# Binder design notes: minibinder against 9716_t:CDS:1

The target is 9716_t:CDS:1, from Glomeraceae.

Target sequence: MKLAATALTTILYVLATHKDVQRKARDEILRVLGDILTPTIDQQRELKYLNMVIKENLRLYPPKSCILPKTPIAINIYGIHHSPKYWKDPEEFIPGRFENENDEKREQYTWLTFGSGTRTCLGNNFSLIQQRVMLCALLRKYEVSLPADSIHQDKLHLDHFNSTLTRIQSLHLIFKRRTE

Starting binder, the first template: DKKAILTIEPDPADGKVNIEVEAKNVNFDEEEKEDYIELILALILFMVDDMSDEEYEEAKKYLKDIFDKASN

Predicted structure:
């Protein structure tokens, strides 16, 4: 288990707390994949909304809070991603931020989950492929929701052990099998 | 009404993941049990980097027991 497990956990949380987002992602999965359960690389590129959901989740909940380069200056990924200087309504989960390449230059320097640059669209990041494949299978057959008594109703409660790592406090998720 | 509650606690510092499953008062048929077991095993495989075949089969047996006991 590594940063991919944390990323999957946070994306399940945002889907559980944003049912309109979950529905729209599922509708896209069904439309693009039809009866195919595991998306091809080309189909993964066609999952535009799901990719926006994944990217917005990684903005809001980067698995690493900070990158420590060889210089004495630490890059505060979490701080940049949550700054109203760079992101409008930074605490809101808004996949649509990435719909149009309107702010492509801003994203190059302000979306730092995988470091600086534009490599987020490349299929060579195994973690993104794993998330897409898992979500395609999961969202087709299950509805994910948050228990009514969850401590995470208003926000996801996180612990930051050190400058680089994030731990999620106990998260209970309901998985309801869809009847079809 | 047919649901399972998963508690997921990944710890990136330890490389450990604590996954707990609760199936509530539902009479699952065999297809439903197989579907939930498949889901949970897929999540475990995603979250656990080095699971041996023996660990996988042990987890599968554990999950079967949980869902068998959830039914009347």
């Amino acid at each position: 288990m590594k940063l991919a497990a944390t990323a999957l956990t946070t994306i399940l949380y945002v889907l559980a707390t944003h049912k309109d987002v979950q529905r729209k992602a599922r509708d896209e999965i069904l439309r693009v994949l039809g009866d195919i359960l595991t998306p091809t690389i080309d189909q993964q590129r066609e999952l535009k909304y799901l990719n926006m959901v994944i990217k917005e989740n990684l903005r809001l909940y980067p698995p690493k809070s900070c990158i420590l380069p060889k210089t004495p200056i630490a890059i505060n990924i979490y701080g940049i991603h949550h700054s109203p200087k760079y992101w409008k309504d930074p605490e809101e989960f808004i996949p649509g931020r990435f719909e149009n390449e309107n702010d492509e230059k801003r994203e190059q320097y302000t979306w730092l989950t995988f470091g600086s640059g534009t490599r987020t669209c490349l299929g060579n990041n195994f973690s993104l492929i794993q998330q897409r494949v898992m979500l395609c299978a999961l969202l087709r057959k299950y509805e994910v929701s948050l228990p009514a008594d969850s401590i995470h109703q208003d926000k996801l409660h996180l612990d930051h052990f050190n400058s680089t790592l994030t731990r999620i406090q106990s998260l209970h998720l309901i998985f309801k099998r869809r009847t079809e | 009404d047919k649901k399972a509650i998963l508690t997921i606690e990944p710890d990136p510092a330890d490389g450990k993941v604590n996954i707990e499953v609760e199936a509530k008062n539902v009479n699952f048929d065999e297809e439903e049990k197989e579907d939930y077991i498949e889901l949970i095993l897929a999540l475990i495989l995603f979250m656990v980097d080095d699971m041996s075949d023996e660990e996988y089969e042990e987890a599968k047996k554990y999950l079967k027991d949980i869902f068998d006991k959830a039914s009347n």

Nothing here was made or tested in a lab: the structures are computed models, and every statement about binding is a prediction.

Round 1. After K16L, the binder is predicted to show parity in affinity with the template. K16 sits on the binder's second strand and has no steady contact with the target; L16 has none either. Swapping a charged side chain for a greasy one probably matters little where neither meets the target. The template keeps K16.

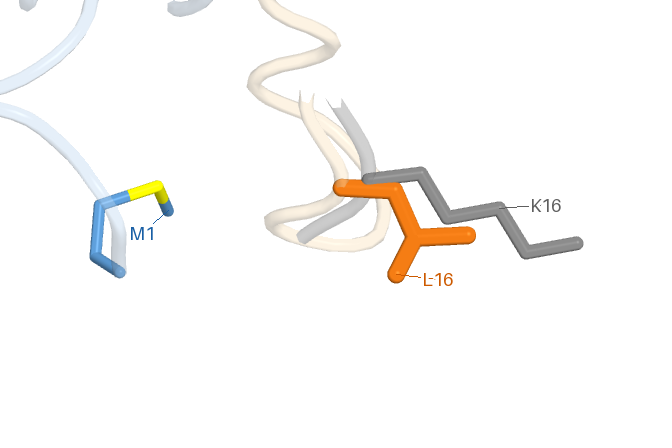
Close-up of K16L near target residue M1, with the old side chain in gray, the new one in orange and the target in blue. Here and below, any dashes link polar atoms that lie close in one sampled model; the discussion ignores those that don't recur across predictions.

Round 2. The variant with K2D and D35Q should, by prediction, bind the target far less tightly than the template. K2, in the binder's leading loop, only grazes target F175, K176 and R177. D35, on the first helix, does more: it forms salt bridges with target K141 and R177, and its backbone hydrogen-bonds to Y142. The model gives no reliable placement for the variant, so its new contacts are unknown. Neutral Q35 cannot form those salt bridges, which may contribute, but the two edits are not separated. Both are dropped.

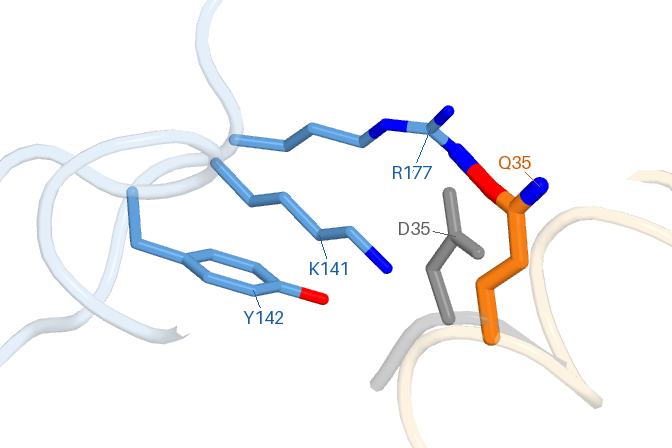
Close-up of D35Q with target residues K141, Y142 and R177.

Round 3. Predicted binding verdict, K3Y and E9D in the binder: improved. Both positions lie on the first strand. Y3 rests against target I174 and K176, just as K3 did, but no longer sets a positive charge beside K176, a likely advantage. E9 hydrogen-bonds to target S170, while the shorter D9 forms a salt bridge with R167 instead. How much each edit adds can't be told from the pair. Both join the template.

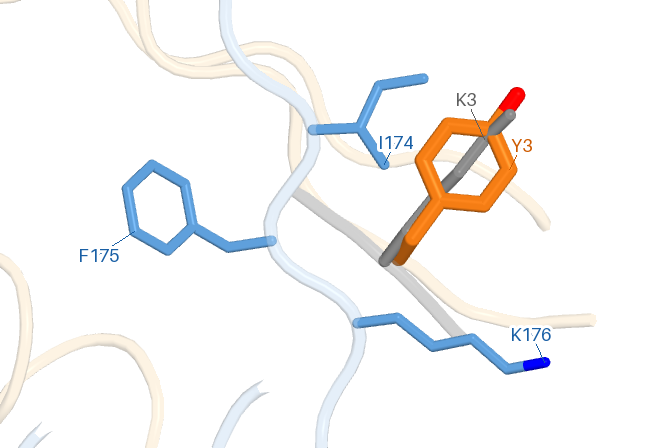
Close-up of K3Y with target residues I174, F175 and K176.

Round 4. The edit here is E32Y, and its predicted consequence is that binding worsens by a large margin. E32 is on the first helix, where it lies against target R177. Tyrosine brings an aromatic ring but no negative charge, so the likely cost is a lost attraction to that arginine. The variant has no dependable modelled position, so what Y32 touches is unknown. The template keeps E32.

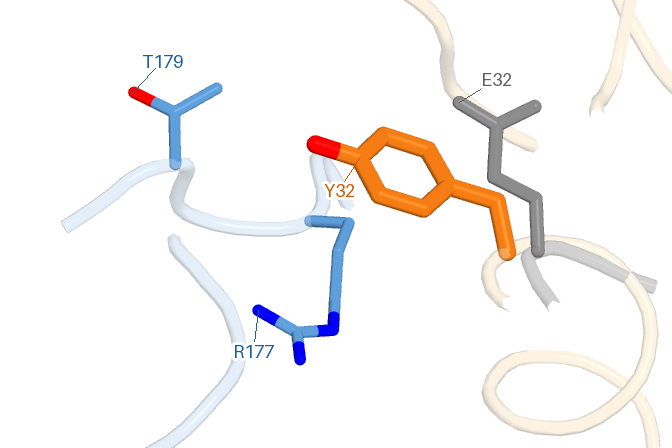
Close-up of E32Y with target residues R177 and T179.

Round 5. Versus the template, M47Q is predicted to bind worse. M47, near the end of the first helix, nestles against A5 and L8 on a target helix. Q47 still meets A5 but loses L8. A polar amide is probably a poorer partner than methionine for these greasy neighbors. M47 stays.

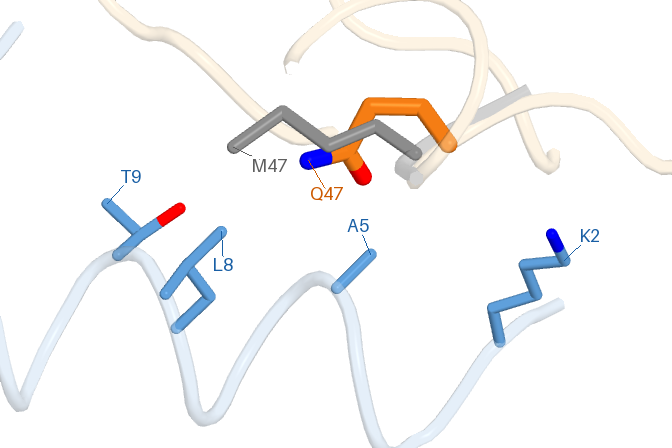
Close-up of M47Q with target residues K2, A5, L8 and T9.

Round 6. After A4W and Y36M, the binder is predicted to show a loss in affinity relative to the template. W4, on the first strand, keeps the backbone pairing with target F175 and adds contact with F175 and Y142, including a hydrogen bond to Y142. On the helix, Y36 had hydrogen-bonded through its side chain to the backbones of F175 and R177, and through its own backbone to Y142. M36 keeps only packing against Y142. Elsewhere, binder D9 and D11 lose their salt bridges with R167. Methionine cannot replace tyrosine's polar contacts, a plausible part of the loss, though the edits are not separated. Neither is kept.

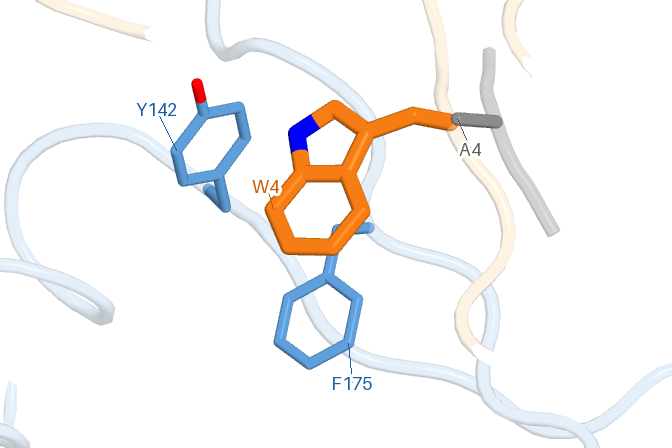
Close-up of A4W with target residues Y142 and F175.

Round 7. The A4G variant should, by prediction, bind the target far less tightly than the template. A4 touches the target only through backbone pairing with F175, so the edit removes a methyl group that was making no listed contact. Glycine is more flexible, which may make the strand harder to hold in place. That is only an inference, as the variant has no trustworthy modelled pose. A4 stays.

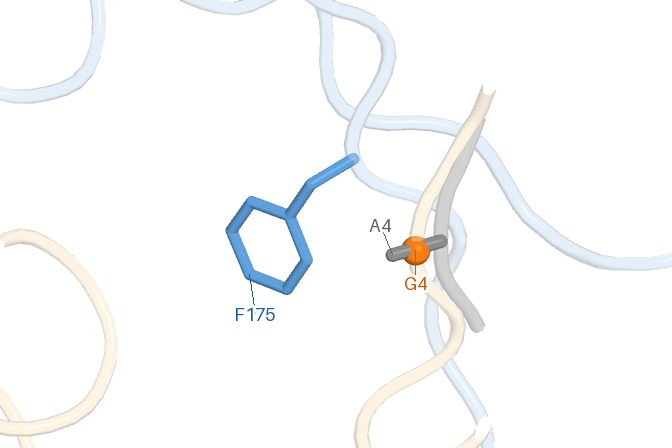
Close-up of A4G with target residue F175.

Round 8. Predicted binding verdict, I8E in the binder: much worsened. I8, on the first strand, packs against target T9 and pairs backbone to backbone with L171. Glutamate puts a negative charge where a greasy side chain had been, probably a poor exchange in this largely nonpolar spot. No pose is predicted with confidence, so the fate of the L171 pairing is unknown. The template keeps I8.

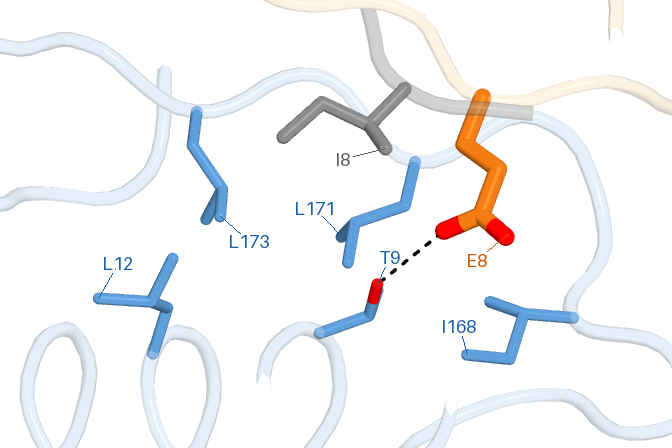
Close-up of I8E with target residues T9, L12, I168, L171 and L173.

Round 9. The edits here are D1Y and D49Y, and their predicted consequence is that binding worsens. D1, at the start of the binder, packs on target K176 and forms a salt bridge with it; Y1 keeps the packing but, being uncharged, not the bridge. D49, in the loop after the first helix, sits against the target's own K2, and Y49 finds no steady partner. Binder D11 also loses its salt bridge with R167. Lost charge pairing is a reasonable explanation, but the share of each edit is unknown. Both aspartates stay.

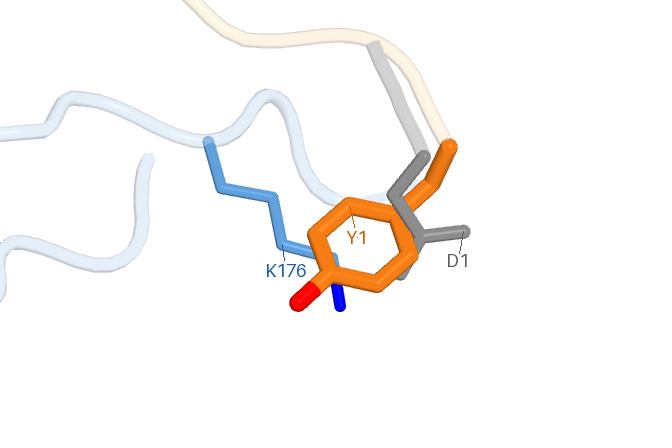
Close-up of D1Y with target residue K176.

Round 10. Versus the template, the variant with P10L and A42R is predicted to bind far better. P10, on the first strand, only brushes target T9 and R167. L10 packs on M1, T6, T9 and I168 and adds a backbone pairing with I168. On the helix, A42 scarcely reaches M134, whereas R42 lies against it. D9 trades its R167 salt bridge for a hydrogen bond to the backbone of S170, and P12 gains contact with F161 and T166. Leucine's larger greasy surface probably helps, though A42R may also contribute. Both edits are carried forward.

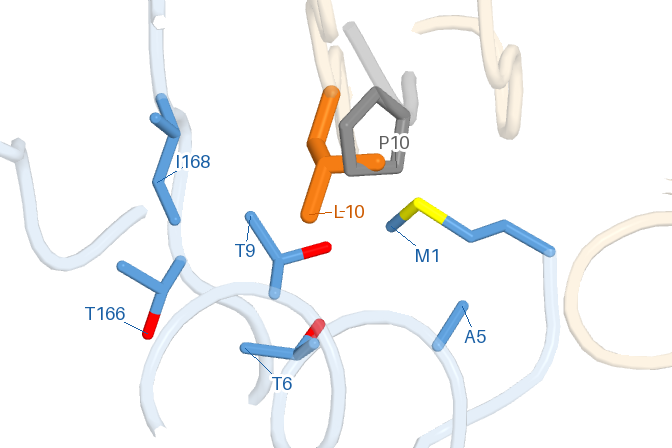
Close-up of P10L with target residues M1, A5, T6, T9, T166 and I168.

Round 11. After Y3I, the binder is predicted to show parity in affinity with the template. I3 packs on target I174 and K176, the same pair Y3 meets. Both side chains are uncharged and can offer nonpolar surface, which may be all this position needs. The template keeps Y3.

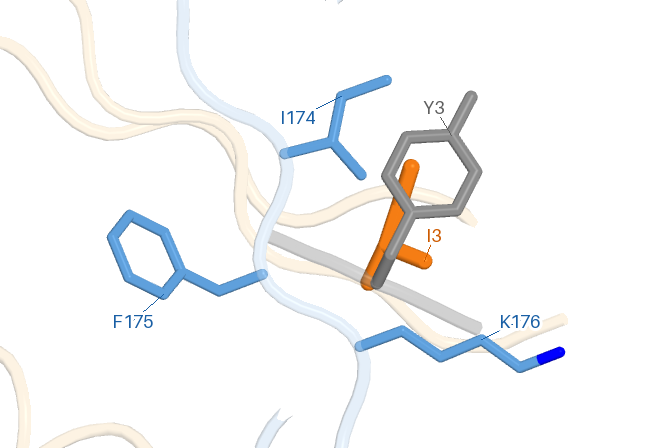
Close-up of Y3I with target residues I174, F175 and K176.

Round 12. The variant with D1E and A4Y should, by prediction, bind the target far less tightly than the template. E1 keeps the salt bridge with target K176 but not the packing. Y4 keeps the backbone pairing with F175 and adds packing on it. Farther away, binder L10 and G15 lose contacts with M1, and A13 loses F161, while binder K2 gains a backbone hydrogen bond with R177. These mixed changes don't explain so large a drop, and the edits can't be judged separately. Neither is kept.

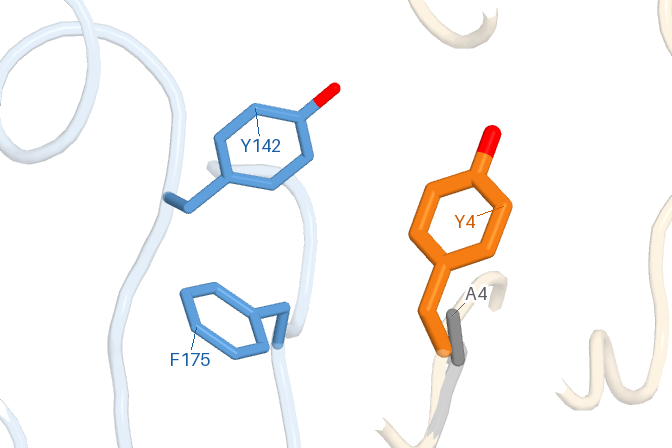
Close-up of A4Y with target residues Y142 and F175.

Round 13. Predicted binding verdict, I8H and Y36E in the binder: worsened. H8 has no steady target contact, so both the packing on T9 and the backbone pairing with L171 are gone. E36 does find partners, with salt bridges to target K141 and R177 and a hydrogen bond to Y142. The whole binder shifts, however, and D1 loses K176. Histidine is more polar than isoleucine and probably suits the spot less well, but the pair leaves the cause open. The template keeps I8 and Y36.

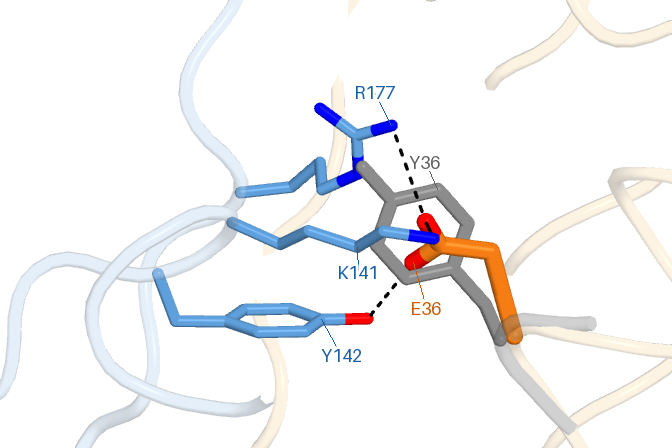
Close-up of Y36E, with the old binder laid onto the new pose, and target residues K141, Y142 and R177.

Round 14. The edit here is F46I, and its predicted consequence is that binding improves. F46, on the first helix, packs against target A4, L8, Q130, Q131 and M134. I46 keeps L8, Q130 and M134, and neighboring L43 now reaches L8. Contacts from G15 and D49 to M1 are lost, so the gain doesn't come from a longer contact list. A smaller greasy side chain may simply fit better between the target's helices. I46 joins the template.

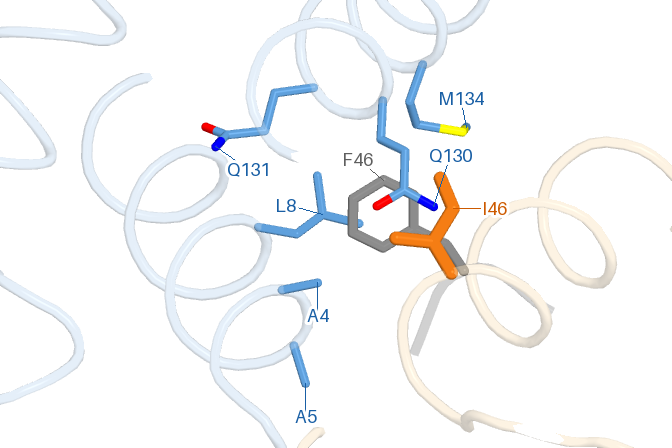
Close-up of F46I with target residues A4, A5, L8, Q130, Q131 and M134.

Round 15. Versus the template, the variant with A13G and E20P is predicted to bind worse. A13, in a loop, lightly touches target R167; G13 lightly touches F161 instead. Position 20, on the second strand, has no steady contact before or after, and M47 even gains T9. The contacts don't account for the loss. Glycine and proline both change backbone freedom, so the binder's own fold may suffer. Neither edit is kept.

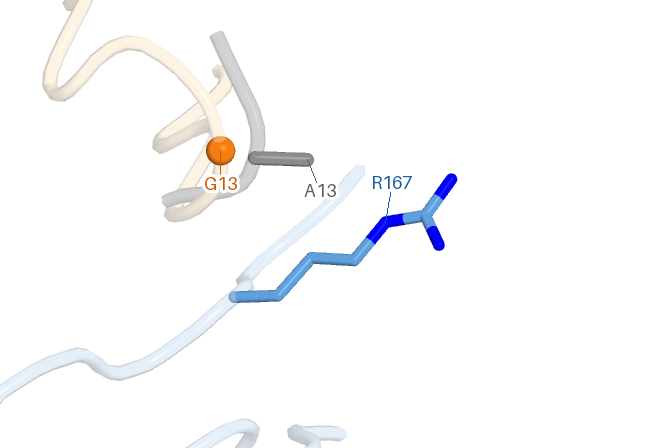
Close-up of A13G with target residue R167.

The overall best is the template from round 14, carrying K3Y, E9D, P10L, A42R and F46I. It is predicted to bind far better than the starting binder.

Final binder: DKYAILTIDLDPADGKVNIEVEAKNVNFDEEEKEDYIELILRLILIMVDDMSDEEYEEAKKYLKDIFDKASN

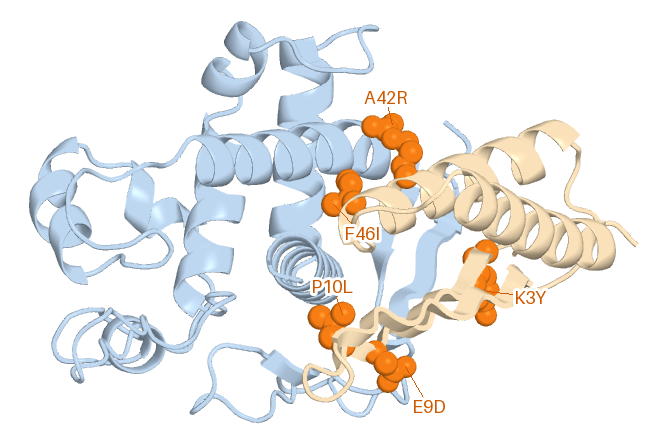
The whole final complex, with the target in pale blue, the binder in pale orange and the side chains that differ from the start as orange spheres.

What this target wants from a binder, as far as the predictions go, is a strand that pairs with its edge and a helix that is greasy on one face and acidic near its basic residues. On the strand, positions 4, 6, 8 and 10 pair with target F175, L173, L171 and I168. Position 4 favors alanine: glycine alone is predicted to cost a lot, while tryptophan and tyrosine lose only in company with other edits. Position 8 favors a greasy side chain and should not carry glutamate; histidine also looks doubtful. Position 10 appears to favor leucine over proline, though A42R came with it. Position 3 accepts tyrosine or isoleucine equally.

On the helix, position 46 favors isoleucine over phenylalanine, and position 47 favors methionine over glutamine. Acidic side chains suit the surroundings of K141, R177 and K176: E32 has the clearest support, while the cases for D35 and D1 rest on paired edits. Y36 is best left alone, since both replacements lost, again in pairs. Position 16, away from the interface, tolerates change, but distance from the target is no guarantee of safety, as the unexplained loss with A13G and E20P suggests.